Interviewer: The target is a Knr4/Smi1-like domain-containing protein from Streptomyces.

Target sequence: MTYELPVWSQITEWLRRNAPRSYAQLHEGATPDALAHTRARLGTALPEELSAMLRMNNGVQIDPNDPDGMRPRPSGKFISDFYGILPTYLITRVNEHMNAVYNDGERDGEWKQHWIPFAVESDWLYGLFVDGATGAVGSWSDGGPIEENVHPSLSAWLEESFHLMQSRADVYNEMVVWDIDGLDQEDLDQLT

Starting binder: MKREEFKRKQREFFALVRGEKTPENAREALRLFRRMVELKKEMGEDPEEFIIIFQYYLRKKFGI

Here is the predicted structure of the unmutated complex.
């Protein structure tokens, strides 16, 4: 049984038509084996919406020249606030990082087993996770407090993201570029 | 040290882009852009998409 995620198809079709340089940064869909491996490594089920998105596109490519293996090219950061959607292998690495940061010492238990990171800014200090139990989206920032239920679902986050892309982004030289008036200083600091 | 300089120049660049549209601000923003491209190259990074993004902001704000 294959669950579809129509808003993701709308985003990728828009990119294909309007911003082909950004579109080119999407991976092919994750294989069933890659998804099964990811679920096994995480020790929790992947929500259907996240699985559907990854089956269509396994996140965005990482810049091969990035020395840390973490950062997409600018064209792959087409979501507002410069989130890059993670391929499955980075989902597991970011999860390991989150456990190391938030479940160490006094912070033990702050990162829950059923939280699955799926999008990050360039240095993993800011990111989004989906709650595997509820489907809601939460966020983290720079070792600070984790915010739950920022969006009711992955699809709700994508719908808002697509709306912002259509209303606040532009296309320049085949890639998505964001209107600077809509960016806060924190996002500008993370642009590169 | 080059990465720190790049980040400082980037902050200065965006402060100008958010500021008043004046010939002096346009010249300084262009100078910062050129310096940041040099820094990208010195750091061994591909500047192509950085150039695209920052040219967009220069064009949109200052018409250059």
């Amino acid at each position: 049984m294959t669950y579809e995620l129509p808003v993701w198809s709308q985003i990728t079709e828009w990119l294909r038509r309007n911003a082909p340089r950004s579109y080119a940064q999407l991976h092919e869909g994750a294989t069933p084996d890659a998804l099964a491996h990811t679920r096994a490594r995480l020790g929790t089920a992947l929500p259907e919406e996240l699985s559907a998105m990854l089956r269509m596109n396994n996140g965005v490519q990482i810049d091969p020249n990035d020395p840390d293996g973490m950062r997409p090219r600018p064209s792959g950061k087409f979501i507002s606030d410069f989130y890059g959607i993670l391929p499955t292998y980075l989902i597991t690495r970011v999860n390991e990082h989150m456990n190391a940061v938030y479940n160490d010492g006094e912070r033990d238990g702050e990162w829950k087993q059923h939280w699955i990171p799926f999008a990050v800014e360039s240095d993993w200090l800011y990111g989004l996770f989906v709650d595997g139990a509820t489907g809601a989206v939460g966020s983290w920032s720079d070792g600070g407090p984790i915010e739950e239920n920022v969006h009711p679902s992955l699809s709700a986050w994508l719908e808002e993201s697509f709306h912002l892309m259509q209303s606040r982004a532009d296309v320049y030289n085949e890639m998505v570029v964001w209107d600077i008036d809509g960016l806060d200083q924190e996002d500008l600091d993370q642009l590169t | 040290m080059k990465r720190e300089e790049f980040k400082r120049k980037q902050r200065e660049f965006f402060a100008l882009v958010r500021g008043e549209k004046t010939p002096e601000n346009a010249r300084e923003a262009l100078r910062l852009f050129r310096r940041m491209v040099e820094l990208k190259k010195e750091m061994g990074e591909d500047p192509e998409e950085f150039i695209i993004i920052f040219q967009y902001y220069l064009r949109k704000k200052f018409g250059i």

Designer: All structures and binding outcomes here are computed predictions, not experimental measurements.

Interviewer: The first round changes the binder's isoleucine 53 to alanine and glutamine 55 to tryptophan. Is binding up, down or flat?

Designer: Predicted to be far down, with no reliable bound arrangement. In the binder's third helix, Ile53 rests against target Pro74 and Met175, while Gln55 grazes target Tyr172. Lost packing or added bulk could be responsible.

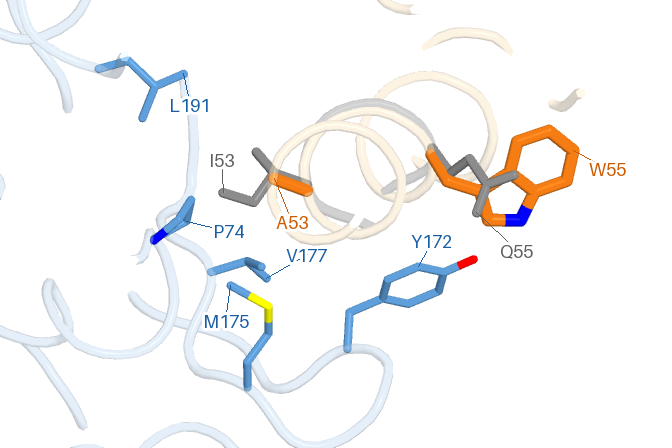
Ala53 and Trp55 overlaid on the earlier pose near target Pro74, Tyr172 and Met175, with old side chains gray, new ones orange and target residues blue. The close-ups each come from a single predicted structure, whose polar contacts are dashed; the text counts only contacts that most of the models share.

Interviewer: Do glutamate 48 to asparagine and glutamine 55 to glutamate make the association less stable?

Designer: No, predicted stability is about the same. Binder position 48 gives up salt bridges to target Arg21 and Arg73, while Glu55 gains a hydrogen bond and packing with target Tyr172. These may offset each other.

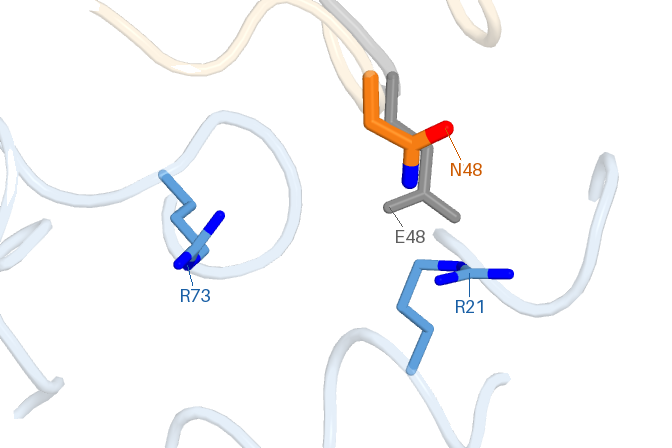
Glutamate 48 to asparagine, with target Arg21 and Arg73.

Interviewer: Does isoleucine 53 to alanine with phenylalanine 54 to tyrosine at least match the working design?

Designer: No, it is predicted to fall short. Binder Ala53 hardly reaches target Met175, and Tyr54 loosens its predecessor's hold on target Leu191. Both substitutions thin the hydrophobic contact, which may explain the decline.

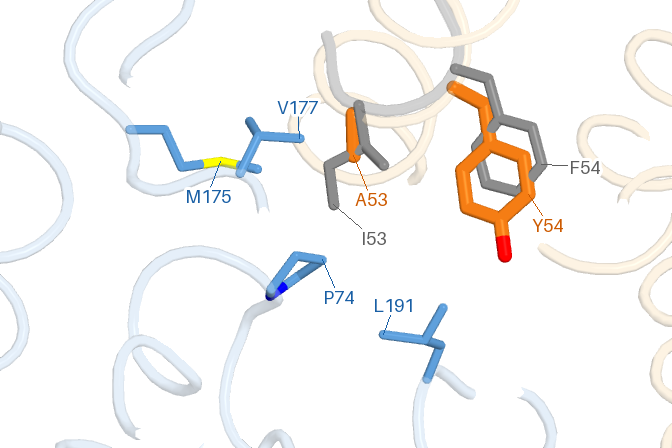
Isoleucine 53 to alanine and phenylalanine 54 to tyrosine, with target Pro74, Met175 and Leu191.

Interviewer: What would you anticipate from glutamate 49 to asparagine?

Designer: A steep predicted decline, with no dependable pose. Binder Glu49, in the third helix, pairs with target Arg21 and Arg73 and hydrogen-bonds to target Ser75. A neutral amide probably suits that positive pocket poorly.

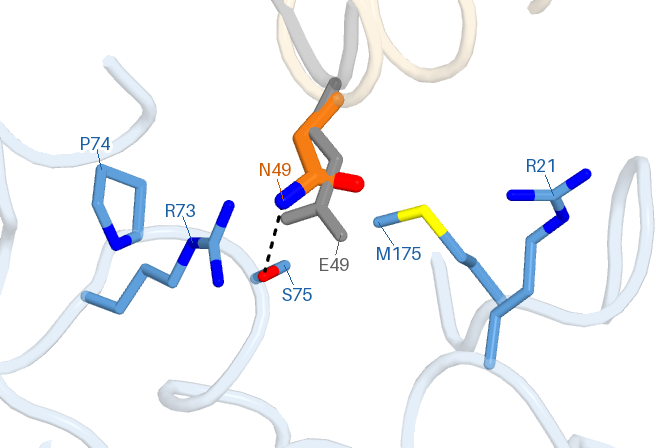
Glutamate 49 to asparagine, with target Arg21, Arg73 and Ser75.

Interviewer: Do isoleucine 52 to threonine and isoleucine 53 to glutamine make a better binder?

Designer: No, a poorer one, by prediction. Binder Thr52 keeps target Tyr172, Asn173 and Met175 but loses Arg21, and Gln53 only skims target Pro74 and Met175. This largely nonpolar patch seems to prefer hydrophobic partners. The starting sequence remains the working design.

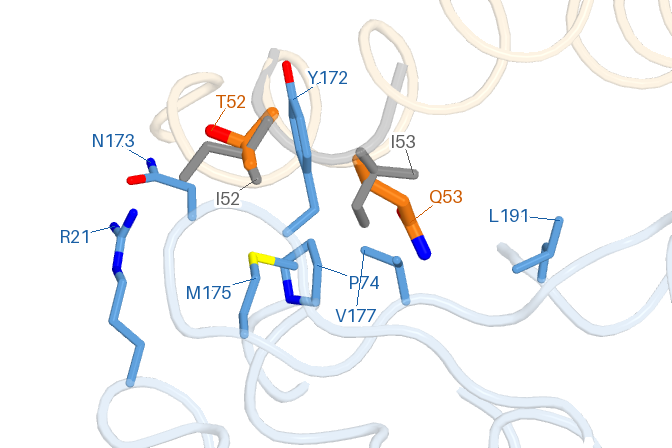
Isoleucine 52 to threonine and isoleucine 53 to glutamine, with target Arg21, Pro74, Tyr172 and Met175.

Interviewer: Phenylalanine 50 to methionine with glutamine 55 to glutamate: up, down or flat?

Designer: Up in the predictions, so both enter the working design. Binder Met50 lies against target Thr192, as phenylalanine did. Glu55 again hydrogen-bonds to target Tyr172, a natural partner for a carboxylate, but neither substitution can take sole credit.

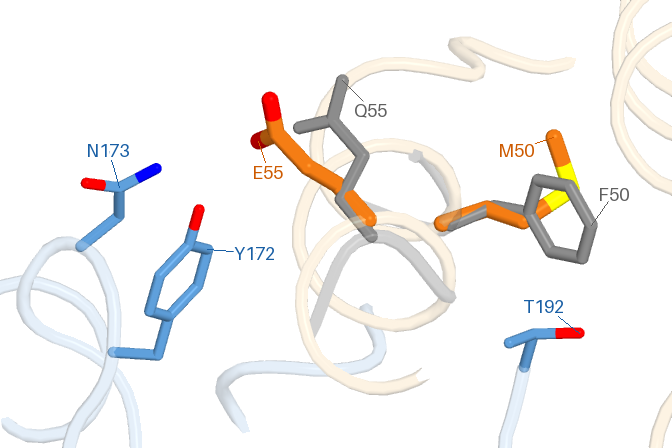
Phenylalanine 50 to methionine and glutamine 55 to glutamate, with target Tyr172 and Thr192.

Interviewer: Do valine 17 to leucine and isoleucine 53 to valine destabilize the complex?

Designer: No, computed stability barely moves. Leu17, in the binder's first helix, retains contact with target Ile180. Binder Val53 loses target Pro74 and Met175 but keeps Leu191, so a smaller branched hydrophobic residue may suffice.

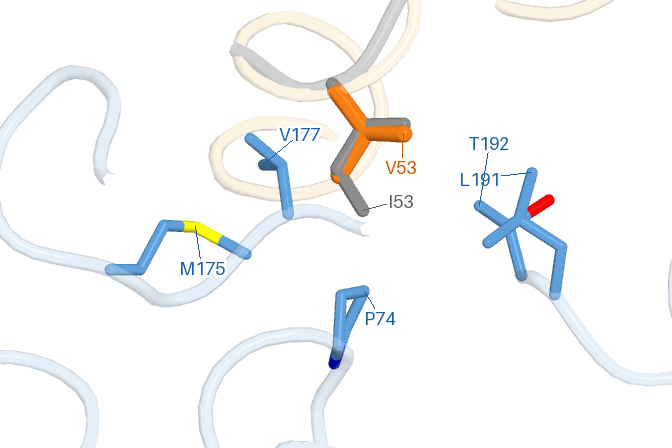
Isoleucine 53 to valine, with target Pro74, Met175 and Leu191.

Interviewer: Can phenylalanine 14 to arginine with methionine 50 to arginine equal the working design?

Designer: No, it is predicted to fall far short. Binder Phe14 sits among target Ile180, Leu188 and Leu191, and arginine keeps only the first two. Binder Arg50 leaves target Thr192. Putting charges against this greasy surface is probably costly.

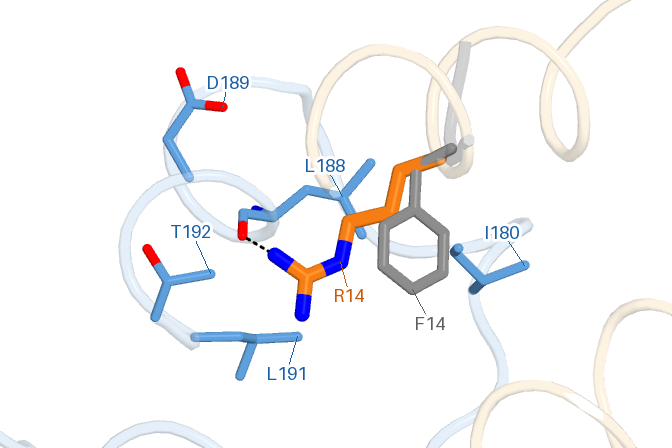
Phenylalanine 14 to arginine, with target Ile180, Leu188 and Leu191.

Interviewer: What do you expect from tyrosine 57 to leucine?

Designer: Essentially no change in predicted binding. Binder Leu57 still meets target Ile180, but loses target Val177 and the hydrogen bond to target Trp178's backbone. That bond looks dispensable, though a salt bridge from binder Lys60 to target Asp179 may compensate.

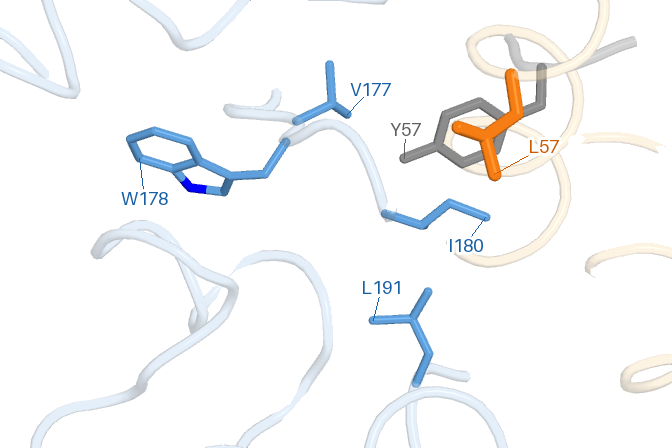
Tyrosine 57 to leucine, with target Val177, Trp178 and Ile180.

Interviewer: Is the binder better with glutamate 49 to lysine and glutamate 55 to tyrosine?

Designer: No, it is predicted to be much poorer, without a credible pose. Binder Lys49 would bring positive charge toward target Arg21 and Arg73, a likely repulsion. Replacing Glu55 also removes the carboxylate bonded to target Tyr172.

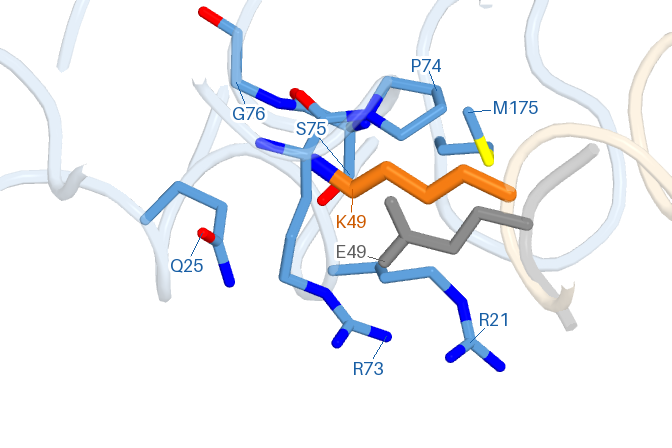
Glutamate 49 to lysine overlaid on the earlier pose, with target Arg21, Arg73 and Ser75.

Interviewer: Which way does binding go with lysine 40 to arginine and glutamate 49 to isoleucine?

Designer: Down, as modelled. Binder Ile49 touches target Ser75 and Met175 but cannot reproduce glutamate's hydrogen bonds to Ser75. In the binder's second helix, Arg40 loses lysine's bond to target Thr192's backbone. Either loss could matter.

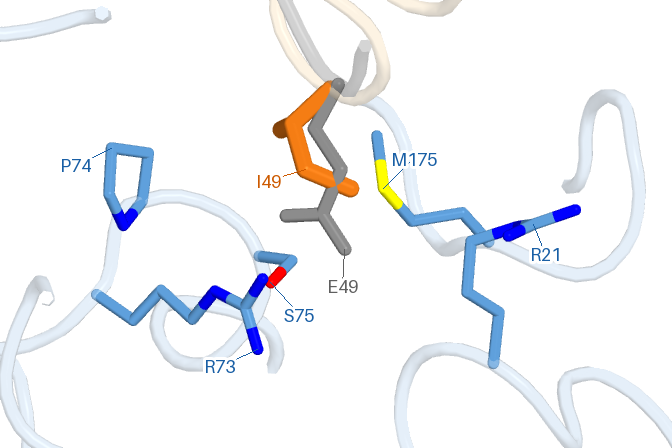
Glutamate 49 to isoleucine, with target Arg21, Arg73, Ser75 and Met175.

Interviewer: Does glutamate 49 to arginine, alone, weaken the association?

Designer: Yes, greatly in the predictions, and no trustworthy pose emerges. This isolates the charge reversal beside target Arg21 and Arg73. Since asparagine also fares badly at this binder position, I infer that negative charge matters, beyond simply avoiding repulsion.

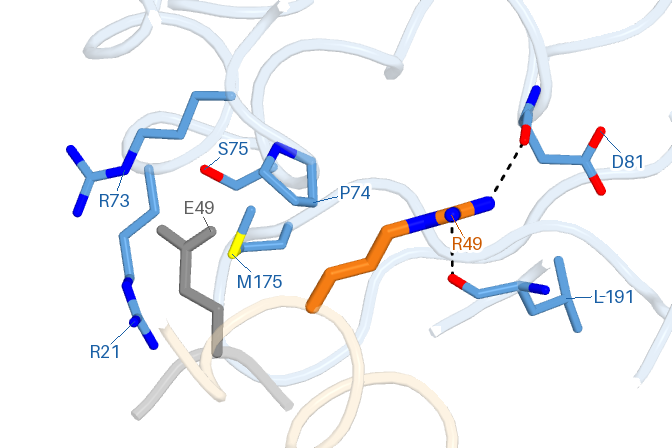
Glutamate 49 to arginine, with target Arg21, Arg73 and Ser75.

Interviewer: Is arginine 11 to tyrosine with phenylalanine 54 to leucine as good as the working design?

Designer: Yes, it is predicted to match it, though it is not adopted. Binder Tyr11 keeps target Gln185 but loses the salt bridge to target Asp189, and Leu54 scarcely reaches target Thr192. Neither lost contact appears essential.

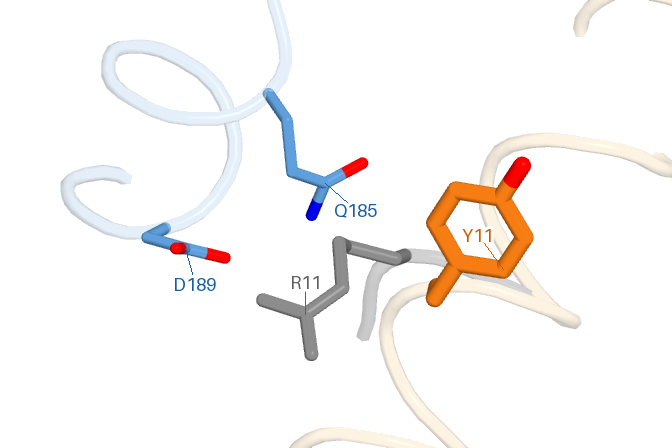
Arginine 11 to tyrosine, with target Gln185 and Asp189.

Interviewer: What should follow from glutamine 10 to asparagine and glutamate 49 to aspartate?

Designer: A predicted improvement, and both are carried forward. Binder Asn10 preserves hydrogen bonds to target Thr192 and Leu188's backbone. Binder Asp49 keeps the bonds to target Ser75 and forms a salt bridge with target Arg21, which glutamate lacks in the preceding working design. The shorter side chains may fit better, but their contributions cannot be separated.

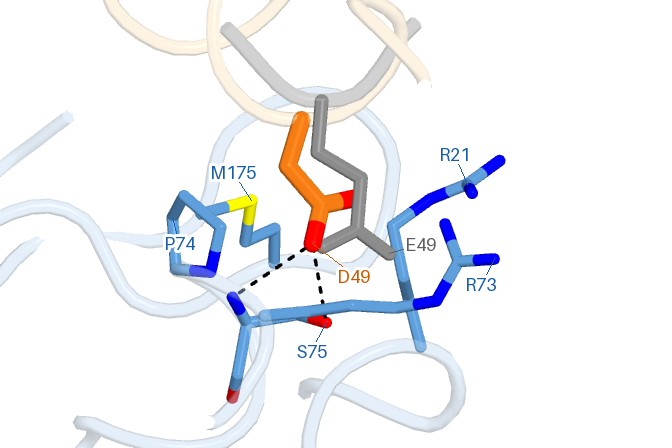
Glutamate 49 to aspartate, with target Arg21, Arg73 and Ser75.

Interviewer: Do asparagine 10 to histidine and arginine 18 to methionine improve on that?

Designer: No, predicted binding is on par. Binder His10 still bonds to target Thr192, and Met18 still lies against target Ile180 and Leu188. Their hydrogen bonds to the backbones of target Leu188 and Leu183, respectively, disappear at little apparent cost.

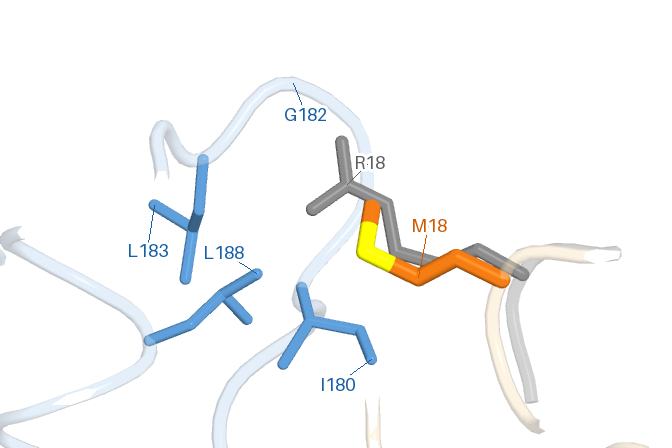
Arginine 18 to methionine, with target Ile180, Leu183 and Leu188.

Interviewer: Up, down or flat for tyrosine 57 to tryptophan?

Designer: Up, by prediction, and it joins the working design. Binder Trp57 gives up target Val177 and the bond to Trp178, instead covering target Asp179 and Ile180. Binder Val17 also regains target Ile180, although Asp49 loses its salt bridge. Since leucine is neutral here, the broader ring may supply the advantage.

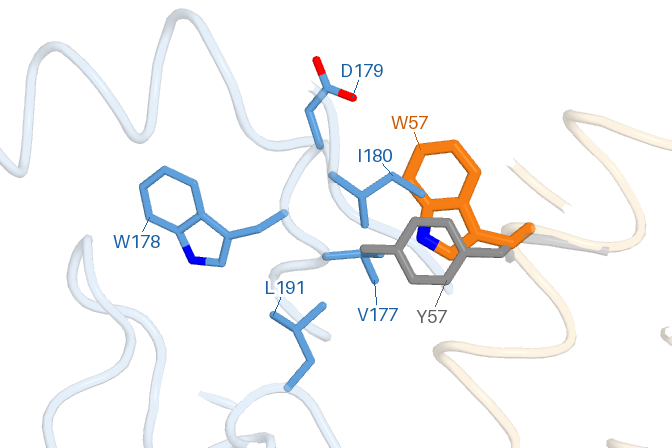
Tyrosine 57 to tryptophan, with target Trp178, Asp179 and Ile180.

Interviewer: Do phenylalanine 14 to leucine and lysine 40 to alanine make the complex less stable?

Designer: Yes, much less, as computed. Binder Leu14 holds target Leu188 and Leu191 but loses Ile180 and Thr192, while Ala40 forfeits the bond to target Thr192's backbone. Both may contribute.

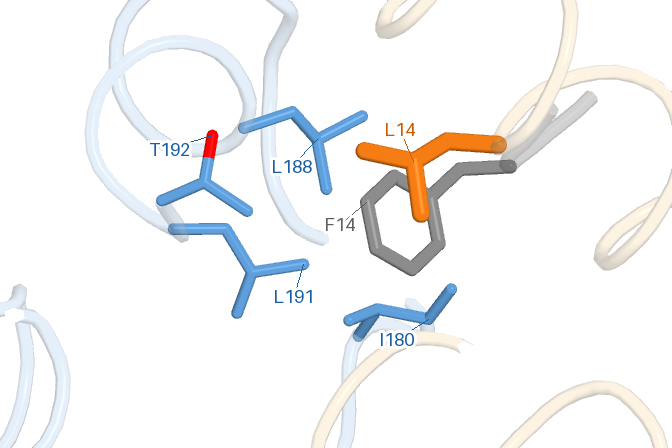
Phenylalanine 14 to leucine, with target Ile180, Leu188, Leu191 and Thr192.

Interviewer: Which design is best overall?

Designer: The one carrying Asn10, Asp49, Met50, Glu55 and Trp57, predicted to bind far better than the start.

Final binder: MKREEFKRKNREFFALVRGEKTPENAREALRLFRRMVELKKEMGEDPEDMIIIFEYWLRKKFGI

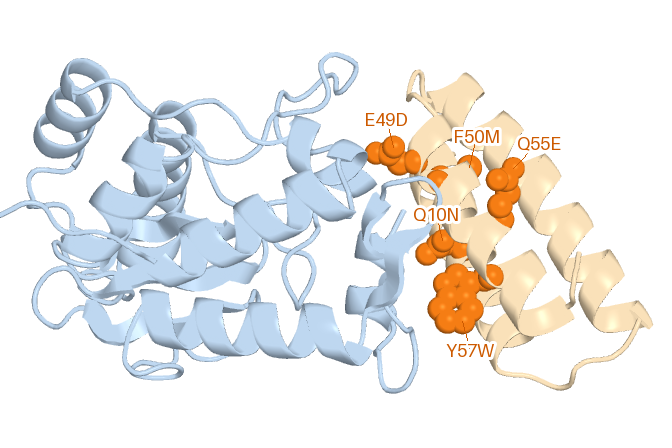
The final complex, with the target pale blue, the binder pale orange and side chains differing from the start as orange spheres.

Interviewer: What does this target want from a binder?

Designer: The predictions favor an acid at binder position 49, bonded to target Ser75 near Arg21 and Arg73. They favor phenylalanine at 14 and tryptophan at 57 around target Ile180, and branched hydrophobic residues at 52 and 53 near target Met175. The best design also sets Asn10, Lys40 and Met50 against target Thr192, and Glu55 against target Tyr172, though these are only changed in pairs. Binder positions 11, 18 and 48 seem more forgiving. The predictions argue against a neutral or positive residue at 49 and, less certainly, against replacing Phe14 or putting alanine or a polar side chain at 53.